Scientist: How does a nanobody grip a site where exposed aromatic rings lie among arginines and open strand edges? The target is a PilZ domain protein from Planctomycetes bacterium Pan216.

Target: MPDHCDHSEHQRGPTRLLFKPKGGEKRRQAERITTRRSVLLRIGDDTHHVSLLDLSPTGSRVLNNAQLPIETRVVIDLLPEITLDATIRWCKTDVDGFQLGVHFDEPLAFETVWKVRAHRD

Starting nanobody: EVQLVESGGGLVQPGGSLRLSCAASGRTSSIQEMGWFRQAPGKGRELVASISRDSSRIYYPDSVEGRFTISRDNAKRMVYLQMNSLRAEDTAVYYCAAVYREEGEPEEHYWGQGTQVTVSS

A model of the two together, with the target as the first chain:
């Protein structure tokens, strides 16, 4: 089975968010925080900074500047104290690089997922 | 765009009860997990309950387990936190939070402006 990144269909032009019009009504109702925080992906002795795109108890999507083969074994540092063994399950070409589907060997507790989501540098 | 509006906070005696409500509006069909956080003065935000989109996965930390109950009504776009047997240490600003995710996009996190809960004699 070929393990190269799948070519993804992307919108032309800006597909991410948002902008956040922070005046008036929106500001009084809710605060939006994106998850594009940098986390570390380690492959053996190599360390790569990747952007965290989403997170669930069983895995994450990250954006990397290079593709990785499917089934690559990695270690992901979501926070300095939260380190996980994981496997790359899929890879897609993106306008900003490559999206990687990261599947964790053991699921995270919801508390830990929300700790990562709520973290601010 | 999602707006979250909390209500139901107030002053209550120890041992009392309050029910917090969170109304979600805007593009709510892509809201996934929702939760309640609290922040006491001088402390970070602490997760006190979370609930998955279909209510099949619910989490509470030990500090509130057995006293707080989260529930969700997707048709009304509401999330609730029933707080029973309240203690002085439950005094905090309580925030509703939502994870928003559309296919192919990074997840976004939305927060309400908070509602004060004060437990005092």
């Amino acid at each position: 089975m070929p393990d190269h990144c799948d070519h993804s269909e992307h919108q032309r032009g800006p597909t991410r968010l948002l902008f956040k019009p922070k005046g008036g009504e929106k500001r009084r109702q809710a605060e939006r925080i994106t998850t594009r925080r940098s986390v570390l992906l380690r492959i053996g002795d190599d360390t790569h900074h990747v952007s965290l795109l989403d997170l669930s108890p069983t895995g994450s999507r990250v954006l990397n500047n290079a593709q990785l083969p499917i089934e690559t074994r990695v270690v992901i540092d979501l926070l300095p104290e939260i380190t996980l063994d994981a496997t790359i399950r899929w890879c897609k070409t993106d306008v900003d690089g490559f999206q990687l589907g990261v599947h964790f060997d053991e699921p995270l507790a919801f508390e830990t997922v929300w700790k990562v989501r709520a973290h601010r540098d | 765009e999602v707006q979250l509006v909390e209500s139901g906070g107030g002053l209550v005696q120890p041992g009392g009860s309050l029910r917090l409500s969170c109304a979600a509006s805007g593009r709510t069909s892509s809201i996934q997990e929702m939760g309640w956080f609290r922040q006491a003065p001088g402390k970070g935000r602490e997760l006190v309950a979370s609930i998955s989109r279909d209510s099949s996965r619910i989490y509470y930390p030990d500090s509130v387990e057995g006293r707080f109950t989260i529930s969700r009504d997707n048709a009304k776009r509401m999330v609730y936190l029933q707080m029973n047997s309240l203690r002085a240490e439950d005094t905090a600003v309580y925030y509703c939070a939502a994870v928003y995710r559309e296919e192919g996009e990074p997840e976004e996190h939305y927060w309400g402006q908070g509602t004060q809960v004060t437990v005092s004699s």

Colleague: It has to cover the rings while giving buried polar groups a partner. All structures and outcomes here are computed from a model of the interface, not measured. With each chain numbered sequentially, the binder's CDR3 runs along the target's strands, while CDR2 and the framework meet the helix carrying target Phe110 and Trp114.

Scientist: What happens in the first trial, with A97K and E107Y in CDR3?

Colleague: They are predicted to destabilize the complex severely. Binder Ala97 rests against target Trp114, and binder Glu107 forms a salt bridge with target Arg117. Lysine may crowd the ring and tyrosine gives up the charge, but no reliable pose emerges to check either idea.

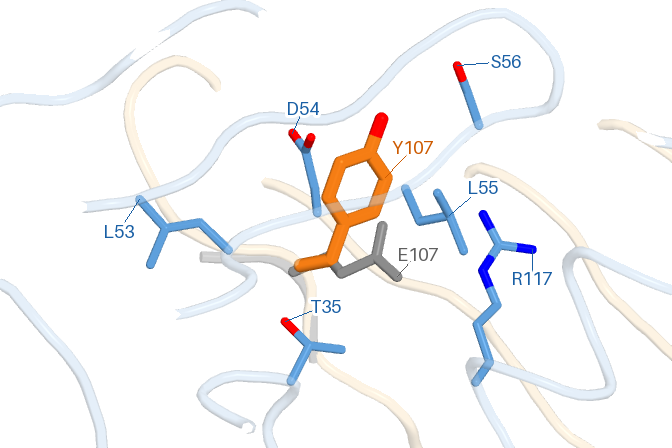
E107Y laid onto the earlier pose near target Asp54 and Arg117, with the old side chain gray, the new one orange and the target blue. In every panel, a dashed line is a polar contact in that particular model; a bond that most other predictions lack is treated as absent in the text.

Scientist: And S50T in CDR2, with E107L and Y110T in CDR3?

Colleague: The predicted effect is strongly negative. Originally, binder Ser50 touches target Trp114 and binder Tyr110 lies against target Arg32. The new placement is uncertain, though leucine cannot reproduce Glu107's salt bridge or its side-chain hydrogen bond to the backbone of target Leu55.

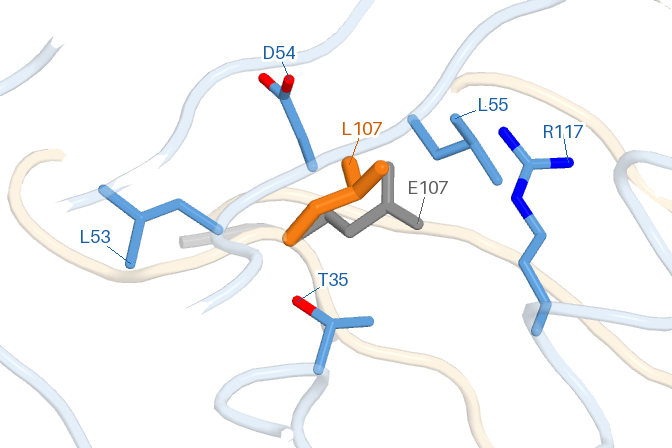
E107L overlaid on the earlier pose, with target Thr35, Leu55 and Arg117.

Scientist: What about Y59R in CDR2 and P106V in CDR3?

Colleague: That pair is computed to be unfavorable. Binder Tyr59 covers target Phe110 and hydrogen-bonds to Glu111, while binder Pro106 meets target Arg36 and Leu53. Losing either ring might matter, but the variant's pose is too doubtful to say.

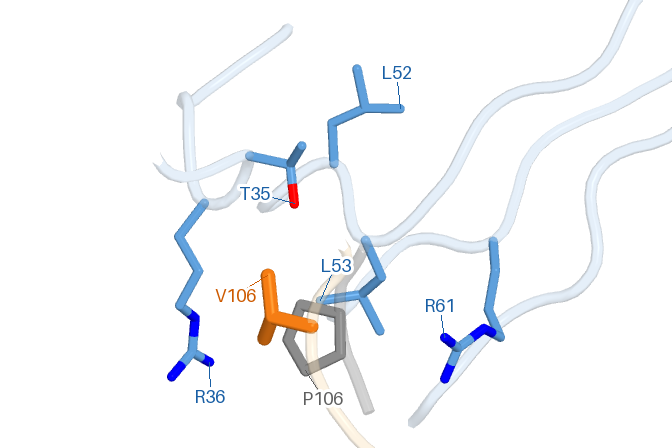
P106V beside target Arg36 and Leu53.

Scientist: Suppose the edits are Y59K and, in CDR3, G104A?

Colleague: They are predicted to be highly deleterious, with no dependable pose. Binder Gly104 only grazes target Arg61 and Gln99. Lysine at 59 could in principle pair with target Glu111, but a flexible chain may cover Phe110 less well than a ring.

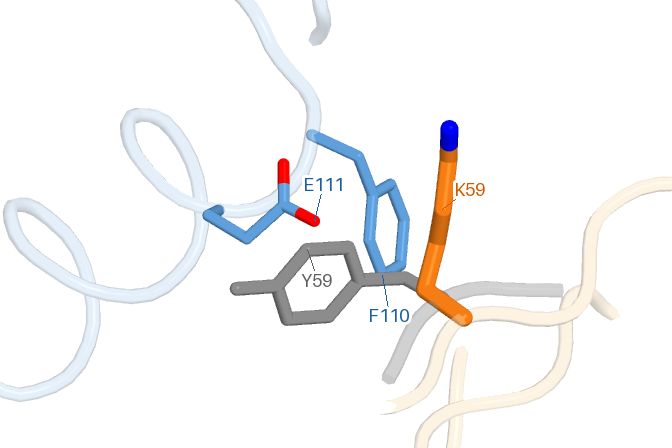
Y59K with target Phe110 and Glu111.

Scientist: How do G104W and H109L, both in CDR3, fare?

Colleague: They are predicted to stabilize the complex greatly, and this design becomes the incumbent. Binder Trp104 reaches target His10, Trp90 and Lys92, surface that glycine leaves uncovered. Binder Leu109 keeps the backbone bond to target Ile33 and trades histidine's contact with Thr35 for Trp114 and Ala118. Added nonpolar burial is a plausible reason, though this trial cannot divide the credit.

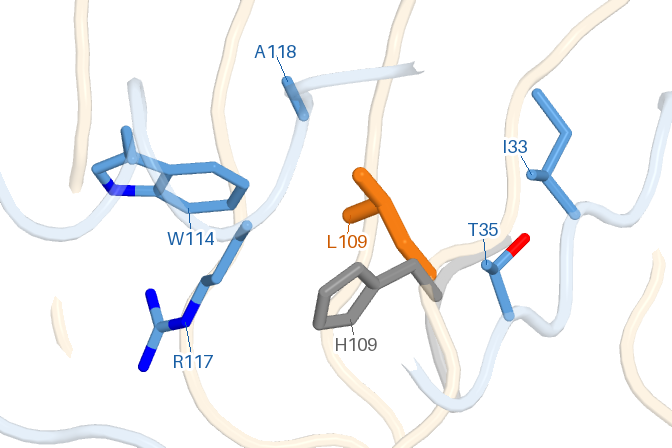
H109L among target Ile33, Thr35, Trp114, Arg117 and Ala118.

Scientist: From there, what do S50D and L109W do?

Colleague: Their predicted effect is sharply negative. Binder Asp50 still hydrogen-bonds to target Trp114, as serine does in the incumbent, but no longer packs against it. Binder Trp109 touches target Thr35 and Arg117 but loses the backbone bond to Ile33. Its bulk may disturb the strand pairing, and burying aspartate's charge may also be costly.

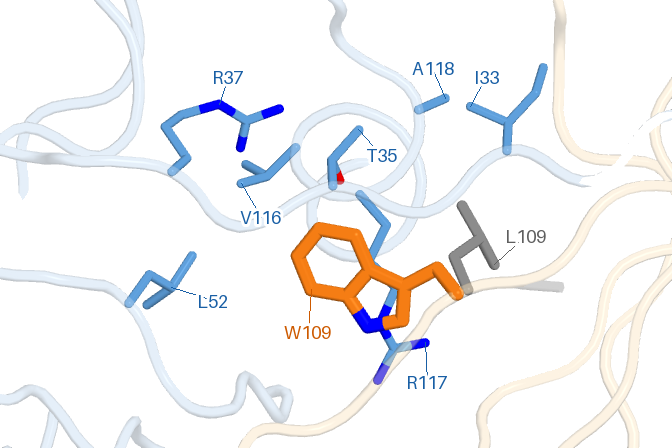
L109W near target Ile33, Thr35 and Arg117.

Scientist: What of S50I, R57V and Y59H, all in CDR2?

Colleague: Together they are computed to be favorable, giving a new incumbent. Binder Ile50 exchanges serine's hydrogen bond for contact with both target Phe110 and Trp114, and binder Glu33 now bonds to Trp114. Binder Val57 touches Phe110 without arginine's charge, and His59 keeps tyrosine's contacts with Phe110 and Glu111. I infer that the aromatic patch suits this more hydrophobic cover.

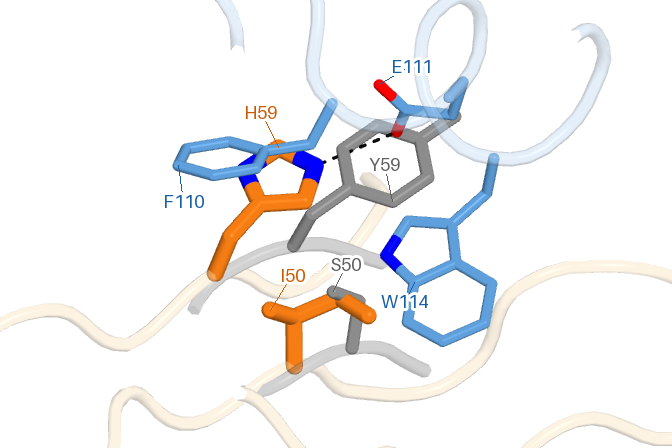
Y59H and S50I facing target Phe110, Glu111 and Trp114.

Scientist: And P106S with L109N, in CDR3?

Colleague: This pair is predicted to be beneficial and is carried forward. Binder Ser106 gives up proline's contact with target Leu53 but hydrogen-bonds to Arg36. Binder Asn109 loses leucine's contact with target Ala118 while adding hydrogen bonds to Thr35 and the Ile33 backbone. Binder Glu108 also gains target Thr34. Small polar groups seem to suit this strand edge.

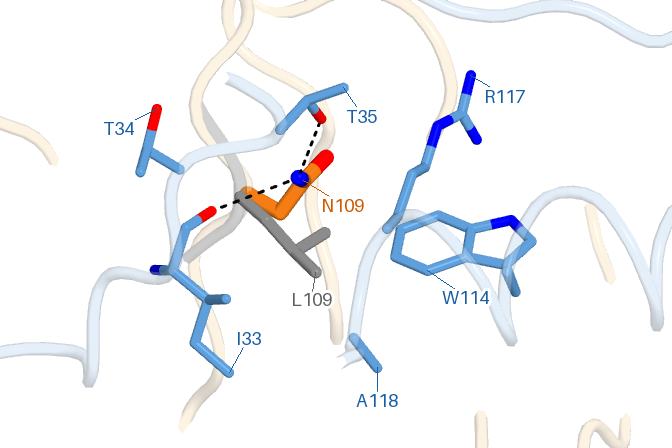
L109N alongside target Ile33, Thr35, Trp114 and Arg117.

Scientist: How does CDR3 respond to V99D, E105D and N109E?

Colleague: The set is computed to be very unfavorable, and its binding mode is unresolved. In the incumbent, binder Val99 and Asn109 lie against target Trp114 and Arg117, and binder Glu105 pairs with target Arg12. Carboxylates may be hard to bury beside the tryptophan, and the shorter Asp105 may fall short of its partner.

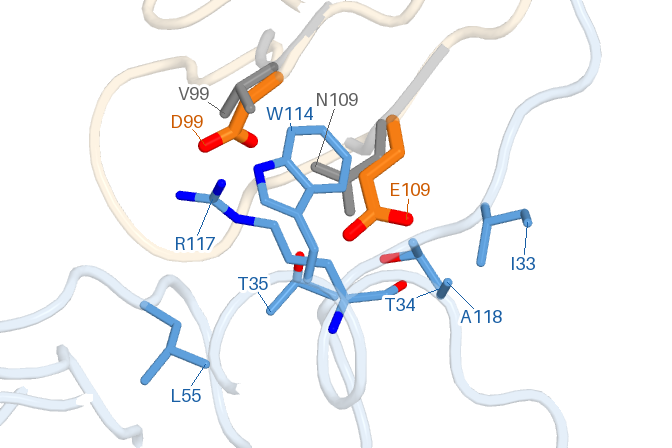
N109E and V99D superimposed on the earlier pose, near target Trp114 and Arg117.

Scientist: What about E33R in CDR1, with E105R and N109S?

Colleague: These are predicted to destabilize the complex heavily. Binder Glu33 and Glu105 form salt bridges with target Arg117 and Arg12, so reversing their charges probably brings repulsion. Serine may also miss Asn109's hydrogen bonds. Without a trustworthy pose, both ideas remain inferences.

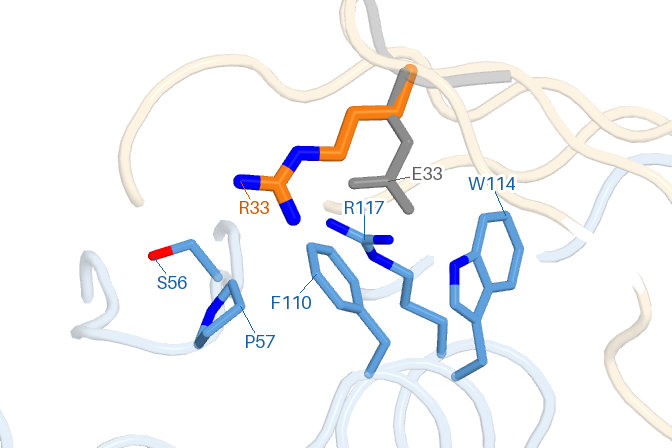
E33R placed on the earlier pose, with target Phe110, Trp114 and Arg117.

Scientist: Suppose W104G, S106P and N109L restore earlier residues?

Colleague: The predicted effect is strongly negative. Binder Gly104 abandons target Trp90 and Lys92, while Pro106 and Leu109 forfeit the side-chain hydrogen bonds to target Arg36, Thr35 and Ile33. This variant differs from the previous incumbent only at 104, and its drop looks larger than undoing the other edits would explain, suggesting that the tryptophan contributes.

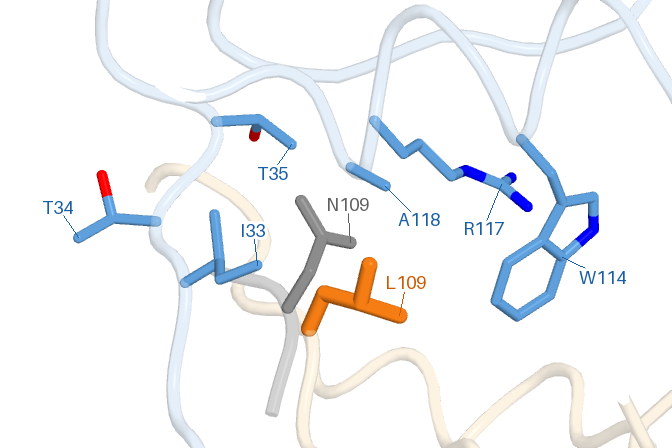
N109L next to target Ile33, Thr35, Trp114 and Ala118.

Scientist: And V57I with S106W?

Colleague: They are predicted to be markedly deleterious. Binder Ile57 touches target Phe110 just as valine does. Binder Trp106 spreads across target Arg12, Arg36 and Leu53 but loses serine's hydrogen bond, while binder Trp104 slips off target Arg61 and Trp90. The added bulk may displace the neighboring part of the loop.

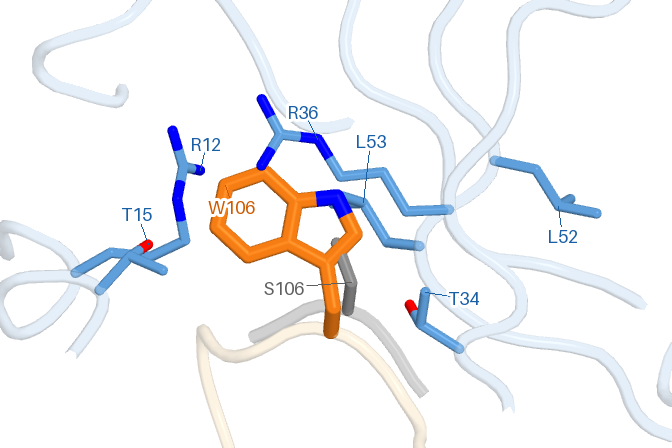
S106W with target Arg12, Arg36 and Leu53.

Scientist: What do S106A, E107Q and Y110F give?

Colleague: A result computed to be unfavorable. Binder Ala106 cannot hydrogen-bond to target Arg36. Binder Gln107 keeps the backbone pairing with target Thr35 and Leu53 but loses the salt bridge to Arg117. Binder Phe110 stays on target Arg32 and adds Ala30. The lost polar interactions seem the likelier cause.

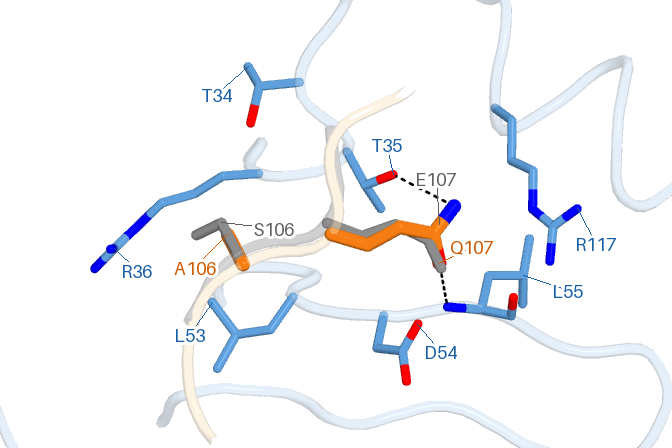
E107Q and S106A near target Thr35, Arg36, Leu53 and Arg117.

Scientist: How about E33Q, A97S and E107Y?

Colleague: They are predicted to destabilize the complex severely, leaving no credible pose. Binder Glu33 and Glu107 both pair with target Arg117, and these edits neutralize both. Serine also puts a hydroxyl where binder Ala97 meets target Trp114, which may add to the cost.

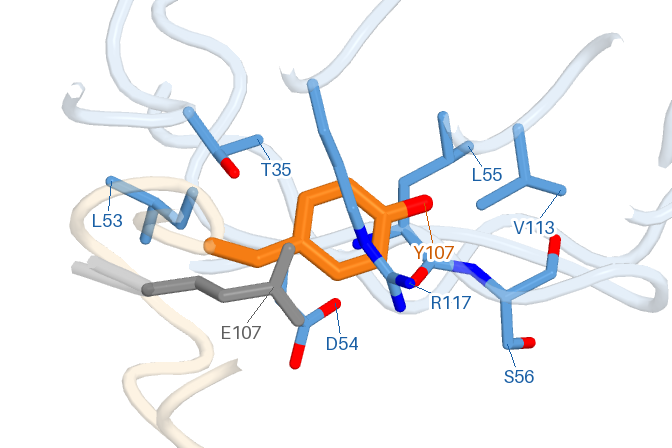
E107Y set onto the earlier pose, beside target Thr35, Asp54 and Arg117.

Scientist: What happens with A97D and R101Y in CDR3?

Colleague: The predicted effect is again strongly negative. Binder Arg101 sits close to target Arg61 and Arg117, but it also forms a salt bridge with Asp54, which tyrosine cannot. Binder Asp97 would press a charge against target Trp114. The geometry is too uncertain to separate these possibilities.

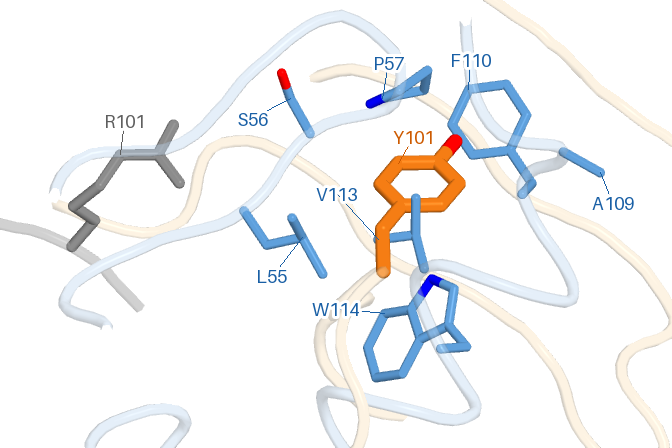
R101Y mapped onto the earlier pose, with target Pro57, Phe110 and Trp114.

Scientist: And E102I with E107L, in the same loop?

Colleague: That pair is computed to be highly unfavorable, with no convincing pose. Binder Glu102 merely brushes target Arg61, whereas binder Glu107 hydrogen-bonds to target Thr35 and pairs with Arg117. Every variant replacing Glu107 loses ground, which points to its charge, though it is never edited alone.

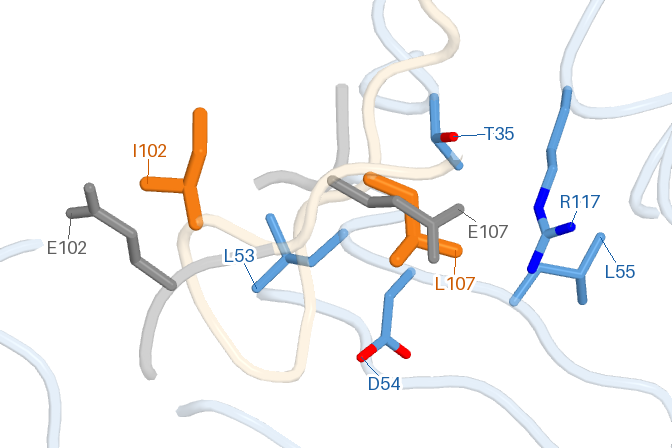
E107L and E102I overlaid on the earlier pose, with target Thr35, Asp54 and Arg117.

Scientist: Which design comes out best overall?

Colleague: The incumbent carrying S50I, R57V, Y59H, G104W, P106S and H109N. Its modelled interface is confident, and its predicted binding is far better than the starting design's.

Final nanobody: EVQLVESGGGLVQPGGSLRLSCAASGRTSSIQEMGWFRQAPGKGRELVAIISRDSSVIHYPDSVEGRFTISRDNAKRMVYLQMNSLRAEDTAVYYCAAVYREEWESEENYWGQGTQVTVSS

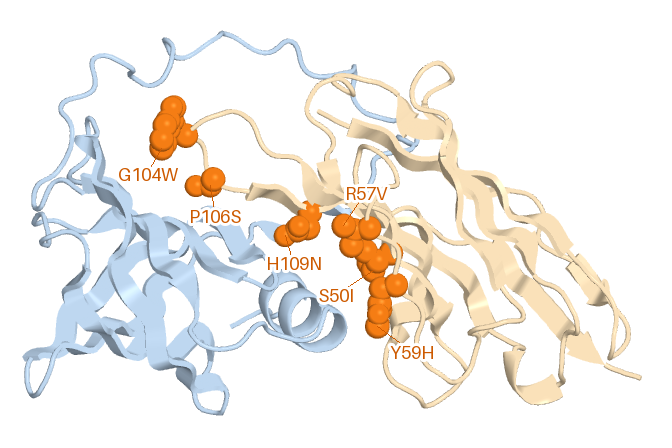
The whole final complex, with the target pale blue, the binder pale orange and side chains that differ from the start as orange spheres.

Scientist: So what does this target want from a binder?

Colleague: The predictions favor compact nonpolar side chains over target Phe110 and Trp114, at binder positions 50, 57, 97 and 99, with a hydrogen-bonding ring at 59 for target Glu111. They favor a large aromatic at binder 104, against target Trp90 and Lys92, and small polar residues at 106 and 109, along a CDR3 that pairs with the target's backbone. They also favor keeping the charge partners: binder Glu33 and Glu107 for target Arg117, binder Glu105 for target Arg12, and binder Arg101 for target Asp54. They disfavor removing those salt bridges, burying charges against Trp114, and placing tryptophan at binder 106 or 109. Because the edits come in groups, each single-position preference remains an inference.